# Mutating a minibinder against an IS110-family transposase

The target is a bacterial transposase IS116/IS110/IS902 C-terminal domain-containing protein.

Target sequence: MQAMSDLVARRNQLLVMQTMEKNRLQILPKELVMTIKPILTVFKNQITKIENKIVALIESCPDYQAKNCILQSMKGIGKIASASIISNLPELGYMTKKQASALVGVAPMNRESGRYKGLRKIQGGRHQVRTVLYMAMMSAIQSNPVFKETYQRLVAAGKPKKVAIIACIRKMVVILNSMLRDGVMWEAPKATN

Starting binder: MIERYSKDMNPDNLRFLKNFLGRDFIERVFAAANAEGVPPDRESLRRFFSQRGMLILFEILYD

Structure prediction before any mutation:
Amino acid sequence: MQAMSDLVARRNQLLVMQTMEKNRLQILPKELVMTIKPILTVFKNQITKIENKIVALIESCPDYQAKNCILQSMKGIGKIASASIISNLPELGYMTKKQASALVGVAPMNRESGRYKGLRKIQGGRHQVRTVLYMAMMSAIQSNPVFKETYQRLVAAGKPKKVAIIACIRKMVVILNSMLRDGVMWEAPKATN
Amino acid sequence: MIERYSKDMNPDNLRFLKNFLGRDFIERVFAAANAEGVPPDRESLRRFFSQRGMLILFEILYD
């Protein structure tokens, strides 16, 4: 069944439509702007309903609930990011460390003589998966000390920010894969005294 | 929408992000900026990205 994937995809579609409608405010004559507000309200309400259905689906399925609990235990990963990972990356937890690291793919632009060779090797890749992981990492860098410190250290060592962020995402994927494989929470005991 | 905001972008980093995250994602981010009336100046863009938790994306784009 692809119910989770359909819900996540539908939420993304509604977000796109909402943005398109908001952009019409800059084009429409003032007398027609009144038509936009009810439509935006419908999008907001439908997006909320989809998010609630995603949560309900996770809670009704033991396999999804187990994966969701493990994924969300990593500080910075919320319910929507977790659902997106479950639906778009079902092989997570079943990979080798090398496969998990390679999933992000990308060689840095300066990895070899390569001006753009790393970027070309991403073609045909799973952009949707990379977007989900990137957005999870943006949240994690702000709230998770492990990734915040990793990012800051790499940048301070002179790595370009695009190289540093990819290294962080790769580390996250490897850790998430290991957690799902082993059925363990992120830092199950709190490290703070 | 990207063109409206492209004045000070690093073109190599823009290409990198389009290839890594997909053209649709980058377009949607700037469509959201446009929908909120964000002016194309650096400080307004920085604020927009920071408020959405995407400050690193801004820093890569305008490096």

All structures and effects on binding here are computed, not measured.

## Helix 1 and its partners across the interface

Q: Binder R15 has no steady target contact, and loop residue G53 grazes target M138 and Q142. How does predicted affinity change with R15N+G53R?

A: Predicted affinity falls, so the starting binder remains the current lead. No reliable binding arrangement emerges. The loop may need glycine's flexibility, but either mutation could be responsible.

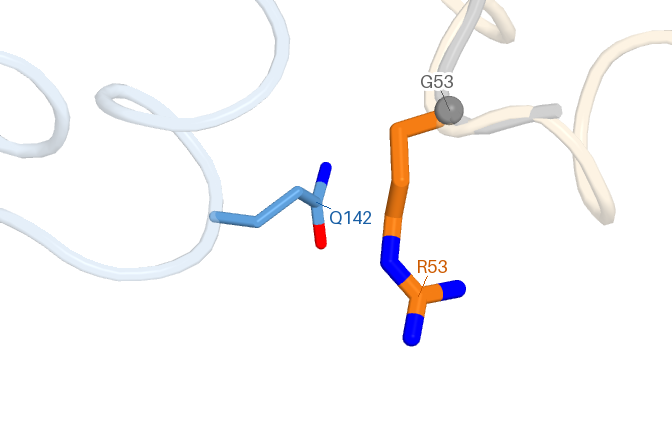
G53R near target Q142, with the old side chain gray, the new one orange and target residues blue. These views use one predicted model apiece and draw its polar contacts as dashes; a bond that most other predictions lack is treated as absent in the text.

Q: Binder F20 rests against target V104, R130, I166 and I169, while binder E59 forms a salt bridge with target K161. Is F20Y+E59H positive, negative or null for affinity?

A: Strongly negative, by prediction, and the binder cannot be placed with confidence. A hydroxyl in a largely nonpolar pocket and the loss of a charge pair could both hurt.

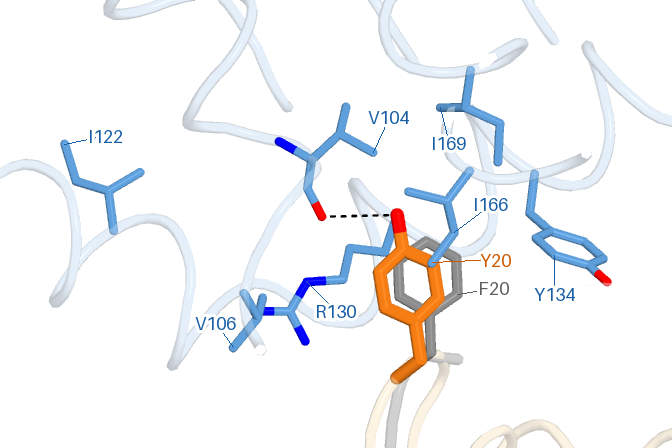
F20Y among target V104, R130, Y134, I166 and I169.

Q: Binder G22 brushes target H127. Binder A35 lies against target K22, and its backbone hydrogen-bonds to target N23. Is G22T+A35D enhancing, neutral or detrimental?

A: Severely detrimental to predicted affinity, leaving no convincing complex. Threonine may strain the loop, or aspartate may be too polar for alanine's close fit.

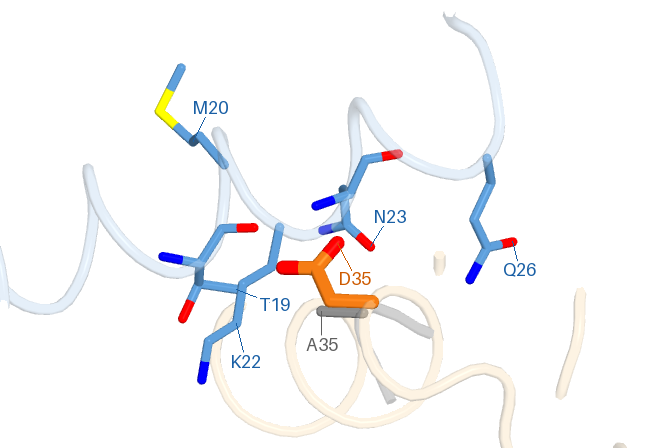
A35D, overlaid on the earlier pose, beside target K22, N23 and Q26.

Q: Binder F20 occupies the pocket by target I166, and binder F25 contacts target T131 and M135. How does F20M+F25H look for binding?

A: Unremarkable: predicted binding is about the same, and neither mutation is kept. M20 contacts target Y134 and I166 and makes a backbone hydrogen bond to target T131, while H25 still meets target M135. New packing elsewhere, including binder L17 against target Y134, may offset lost hydrogen bonds to target N23.

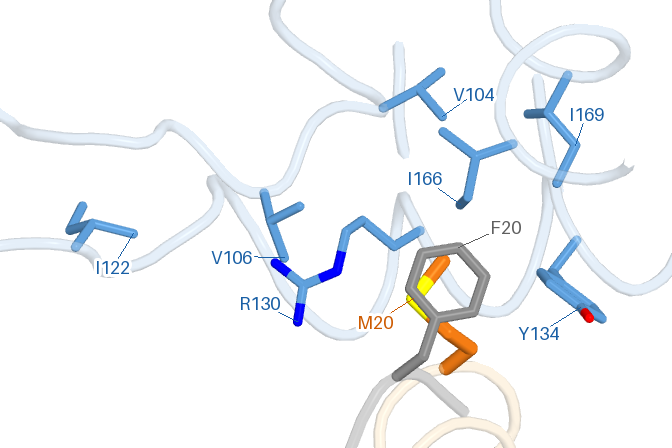
F20M among target V104, R130, Y134, I166 and I169.

Q: Binder F16 leans on target K162 and I166, and binder E59 pairs with target K161. What happens to affinity with F16I+E59Q?

A: Predicted affinity falls sharply, and the binder's placement becomes uncertain. Both designs that remove E59's charge fare badly, which suggests the salt bridge matters, although each also alters a phenylalanine.

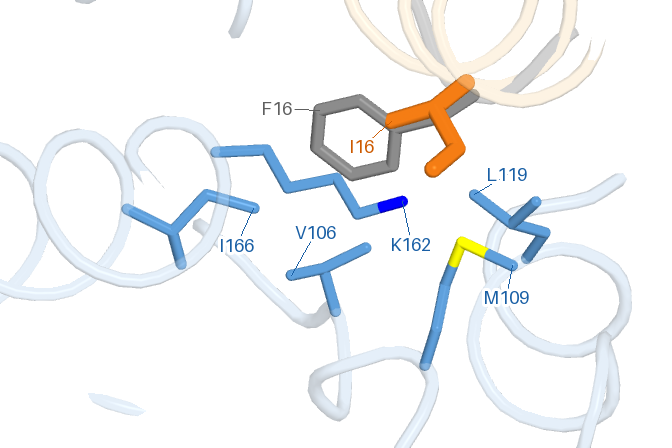
F16I, overlaid on the earlier pose, near target V106, K162 and I166.

## Helices 2 and 4

Q: Binder D12 has no stable partner on the target, while binder I60 sits against target K161 and K162. How does D12S+I60L rate for affinity?

A: Negative, the prediction says. L60 keeps both lysine contacts, and S12 hydrogen-bonds to target K162 as binder N13 loses that bond. The exchange may be unfavorable, or leucine's shape may fit less well.

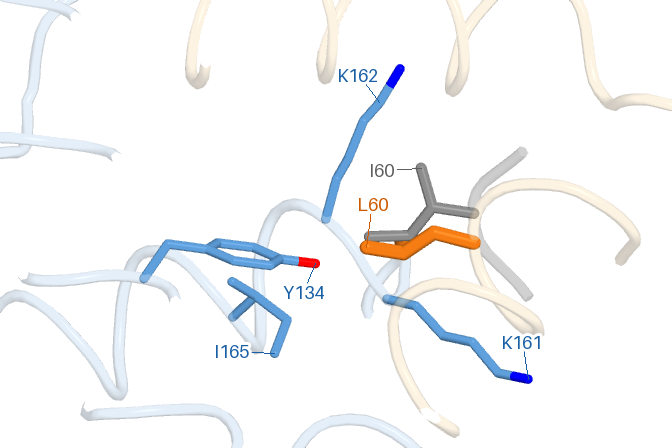
I60L beside target Y134, K161, K162 and I165.

Q: Binder R28, in helix 2, touches target V16. How should R28Q be classified?

A: Enhancing for predicted affinity, and this design becomes the current lead. Q28 still touches target V16, so the contacts alone do not explain the gain. An uncharged side chain may sit more comfortably beside nonpolar valine.

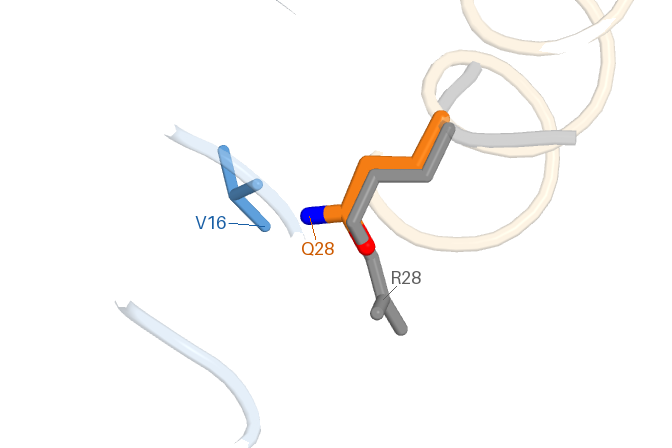
R28Q beside target V16.

Q: Binder G37 skims target Q26, and binder I60 now contacts target K161, K162 and I165. How does G37I+I60M look?

A: Very poor; modelled binding deteriorates greatly. The binder shifts, I37 finds no steady contact, and M60 keeps the lysines but loses target I165. Hydrogen bonds from binder N13 to target K162 and from the binder's N19 backbone to target R130 also disappear. Either mutation might cause the shift.

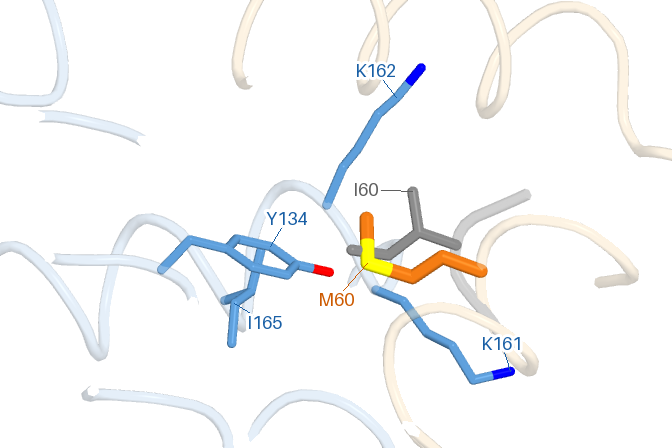
I60M beside target Y134, K161, K162 and I165.

Q: Binder F25 covers target T131 and M135, while binder A35 nestles against target K22 and N23. How does affinity respond to F25I+A35R?

A: Predicted affinity drops steeply. I25 retains only target T131, and R35 meets target Q26 instead of alanine's partners. Helix 2 also loses its hydrogen bonds to target N23 and its contact with target V16, perhaps because bulky arginine prevents a close approach.

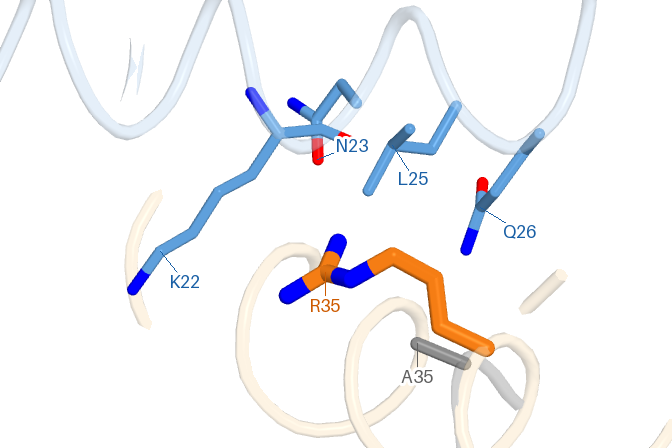
A35R near target K22, N23 and Q26, with the old binder overlaid on the new pose.

Q: Binder I60, in helix 4, fits against target K161, K162 and I165. Is I60R positive, negative or null?

A: Strongly negative for computed affinity, with no dependable bound structure. Arginine probably brings repulsion from the lysines while removing compact nonpolar packing.

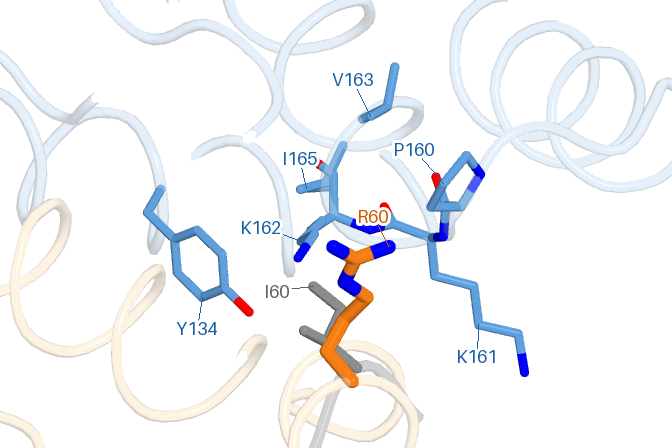
I60R, overlaid on the earlier pose, near target K161, K162 and I165.

## Around target H127 and Y134

Q: The backbone of binder N19 hydrogen-bonds to target H127 and R130, and binder L57 contacts target Y134. Is N19E+L57M enhancing, neutral or detrimental?

A: Enhancing, as modelled, and both mutations join R28Q in the current lead. E19 keeps the backbone bond to target H127, and M57 stays against target Y134. Flexible methionine may fit the ring better, or glutamate may suit the basic surroundings; the contacts do not decide.

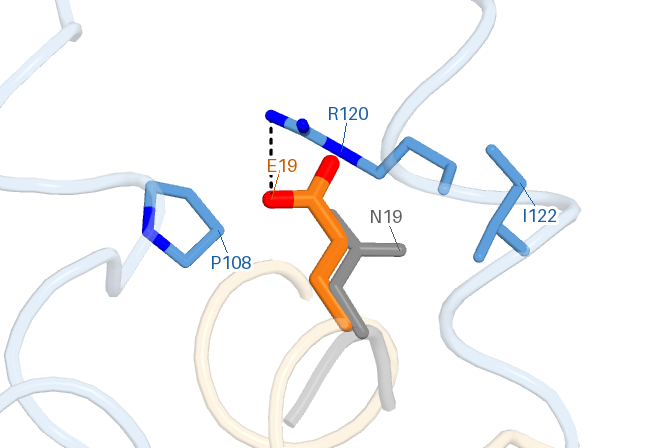
N19E near target P108, R120 and I122.

Q: Binder E19 bonds to target H127 through its backbone. How does E19D look for binding?

A: Unremarkable, with predicted binding essentially unchanged, so E19 stays. D19 makes backbone hydrogen bonds to target H127 and R130. Side-chain length probably matters little when the backbone makes the contact.

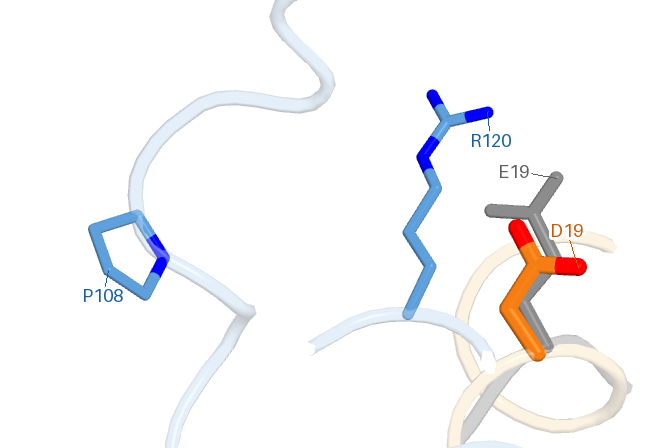
E19D near target P108 and R120.

Q: Binder L17 lacks a consistent target contact, and binder K18 only grazes target H127. What does L17Y+K18I do to affinity?

A: Predicted affinity rises, and the current lead takes both mutations. Y17 lies against target Y134 and hydrogen-bonds to it, while I18 still only grazes target H127. Tyrosine's ring and hydroxyl offer a plausible explanation, though neither mutation is tested alone.

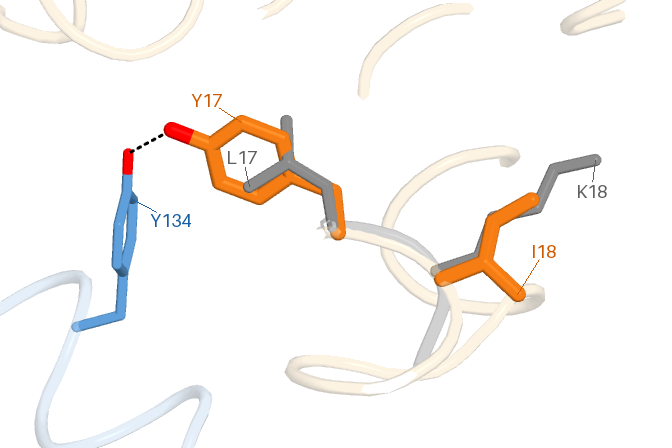
L17Y+K18I with target Y134.

Q: Binder Y17 engages target Y134, and binder Q28 touches target V16. How does the double reversion Y17L+Q28R rate?

A: Strongly negative for expected affinity. L17 loses the hold on target Y134, while R28 still touches target V16. The decline fits the earlier benefit of glutamine and a contribution from tyrosine, without separating them.

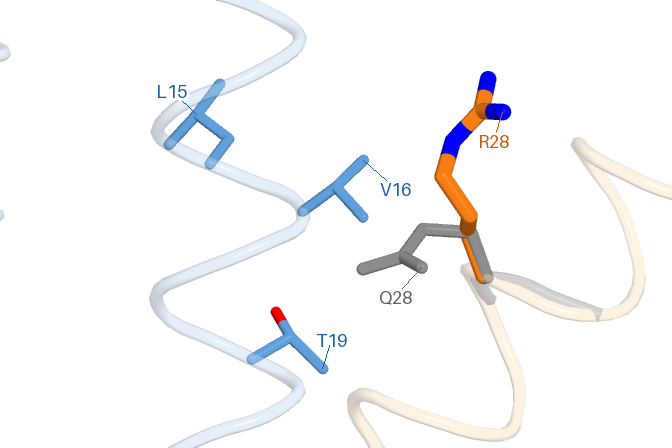
Q28R near target L15, V16 and T19.

Q: In the current lead, the backbone of binder E19 bonds to target H127 and R130. How should E19N be classified?

A: Neutral for predicted affinity, and E19 is retained. N19 keeps the backbone bond to target H127, though both it and binder F20 lack the backbone bonds to target R130. Charge here seems dispensable, which points indirectly to L57M as the source of the gain from N19E+L57M.

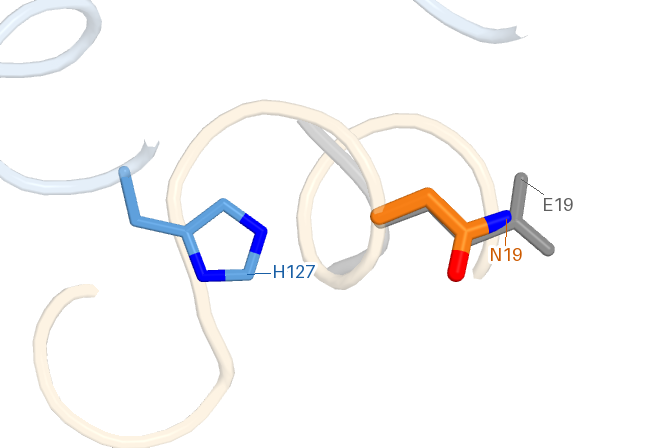
E19N beside target H127.

Q: Binder L21 tucks against target R130, T131 and Y134. How does L21H look for binding?

A: Very poor; predicted binding is far weaker, and no trustworthy complex forms. Histidine's flat, polar ring probably cannot replace leucine's hydrophobic packing.

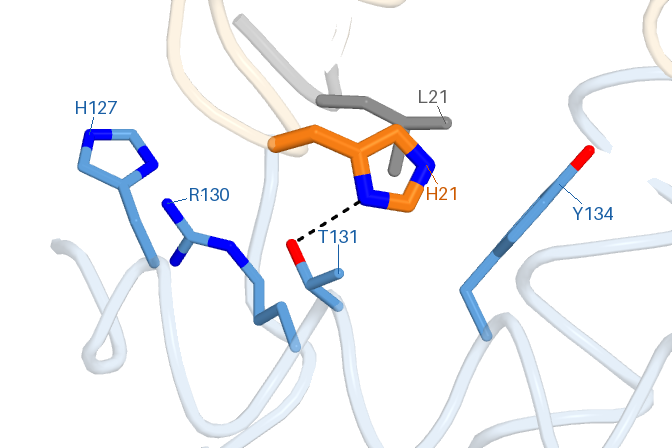
L21H among target H127, R130, T131 and Y134.

## Along target V16 to N23

Q: Binder A31 makes a backbone hydrogen bond to target N23. How does affinity change with A31G?

A: Predicted affinity holds steady, and A31 stays. G31 makes the same bond, suggesting that the methyl group contributes little.

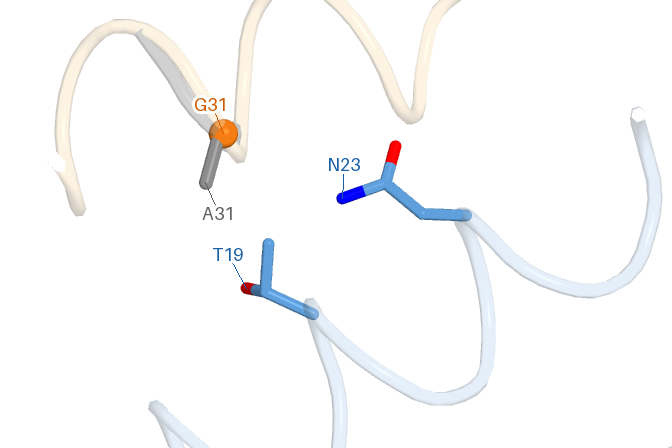
A31G near target T19 and N23.

Q: Binder Q28 rests on target V16. Is Q28M positive, negative or null?

A: Null, by prediction, so Q28 remains. M28 reaches target T19 as well as V16, with no clear benefit. Glutamine and methionine are both uncharged and shorter than arginine, which may be why either serves.

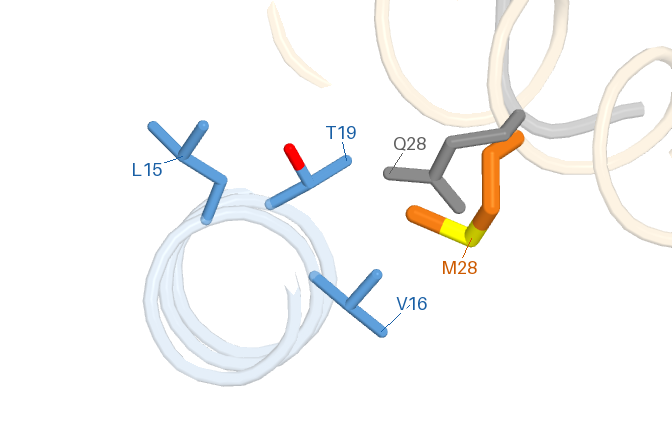
Q28M near target L15, V16 and T19.

## The whole interface

The best design carries L17Y+K18I+N19E+R28Q+L57M. Its predicted binding is far better than the starting binder's, and its interface is modelled with confidence.

Final binder: MIERYSKDMNPDNLRFYIEFLGRDFIEQVFAAANAEGVPPDRESLRRFFSQRGMLIMFEILYD

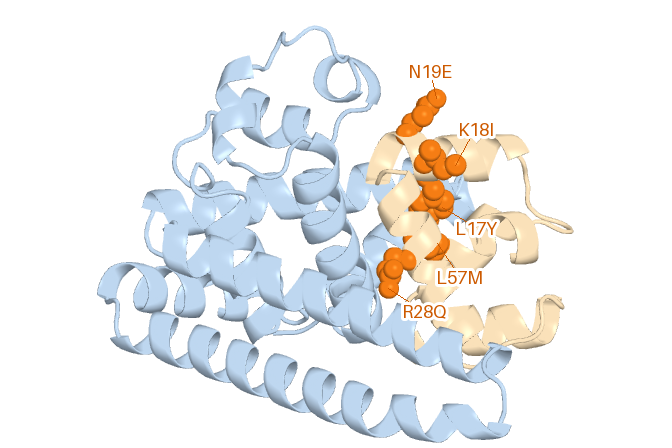
The final complex, with the target pale blue, the binder pale orange and the mutated side chains as orange spheres.

The predictions favor a hydrophobic center. In helix 1, binder F16, F20 and L21 cover the target surface around V104, Y134, I166 and I169. Binder F25 and M54 meet target M135, and binder I56 reaches target M138, I141, Y151 and I165, although positions 54 and 56 are untested. Beside target Y134, the favored design has a hydrogen-bonding aromatic at binder position 17 and methionine at 57, each introduced with a second mutation.

Around this center, the predictions favor uncharged glutamine or methionine at binder position 28 and isoleucine at 60. Paired mutations also suggest keeping a small residue at 35, where helix 2 hydrogen-bonds to target N23, and an acid at 59 for target K161. Binder positions 19 and 31 bond through their backbones and tolerate the modest changes tried.

The clearest things to avoid are arginine at binder positions 28 and 60 and histidine at 21. Replacing the binder's loop glycines 22, 37 and 53 also looks risky, though that evidence comes only from paired mutations.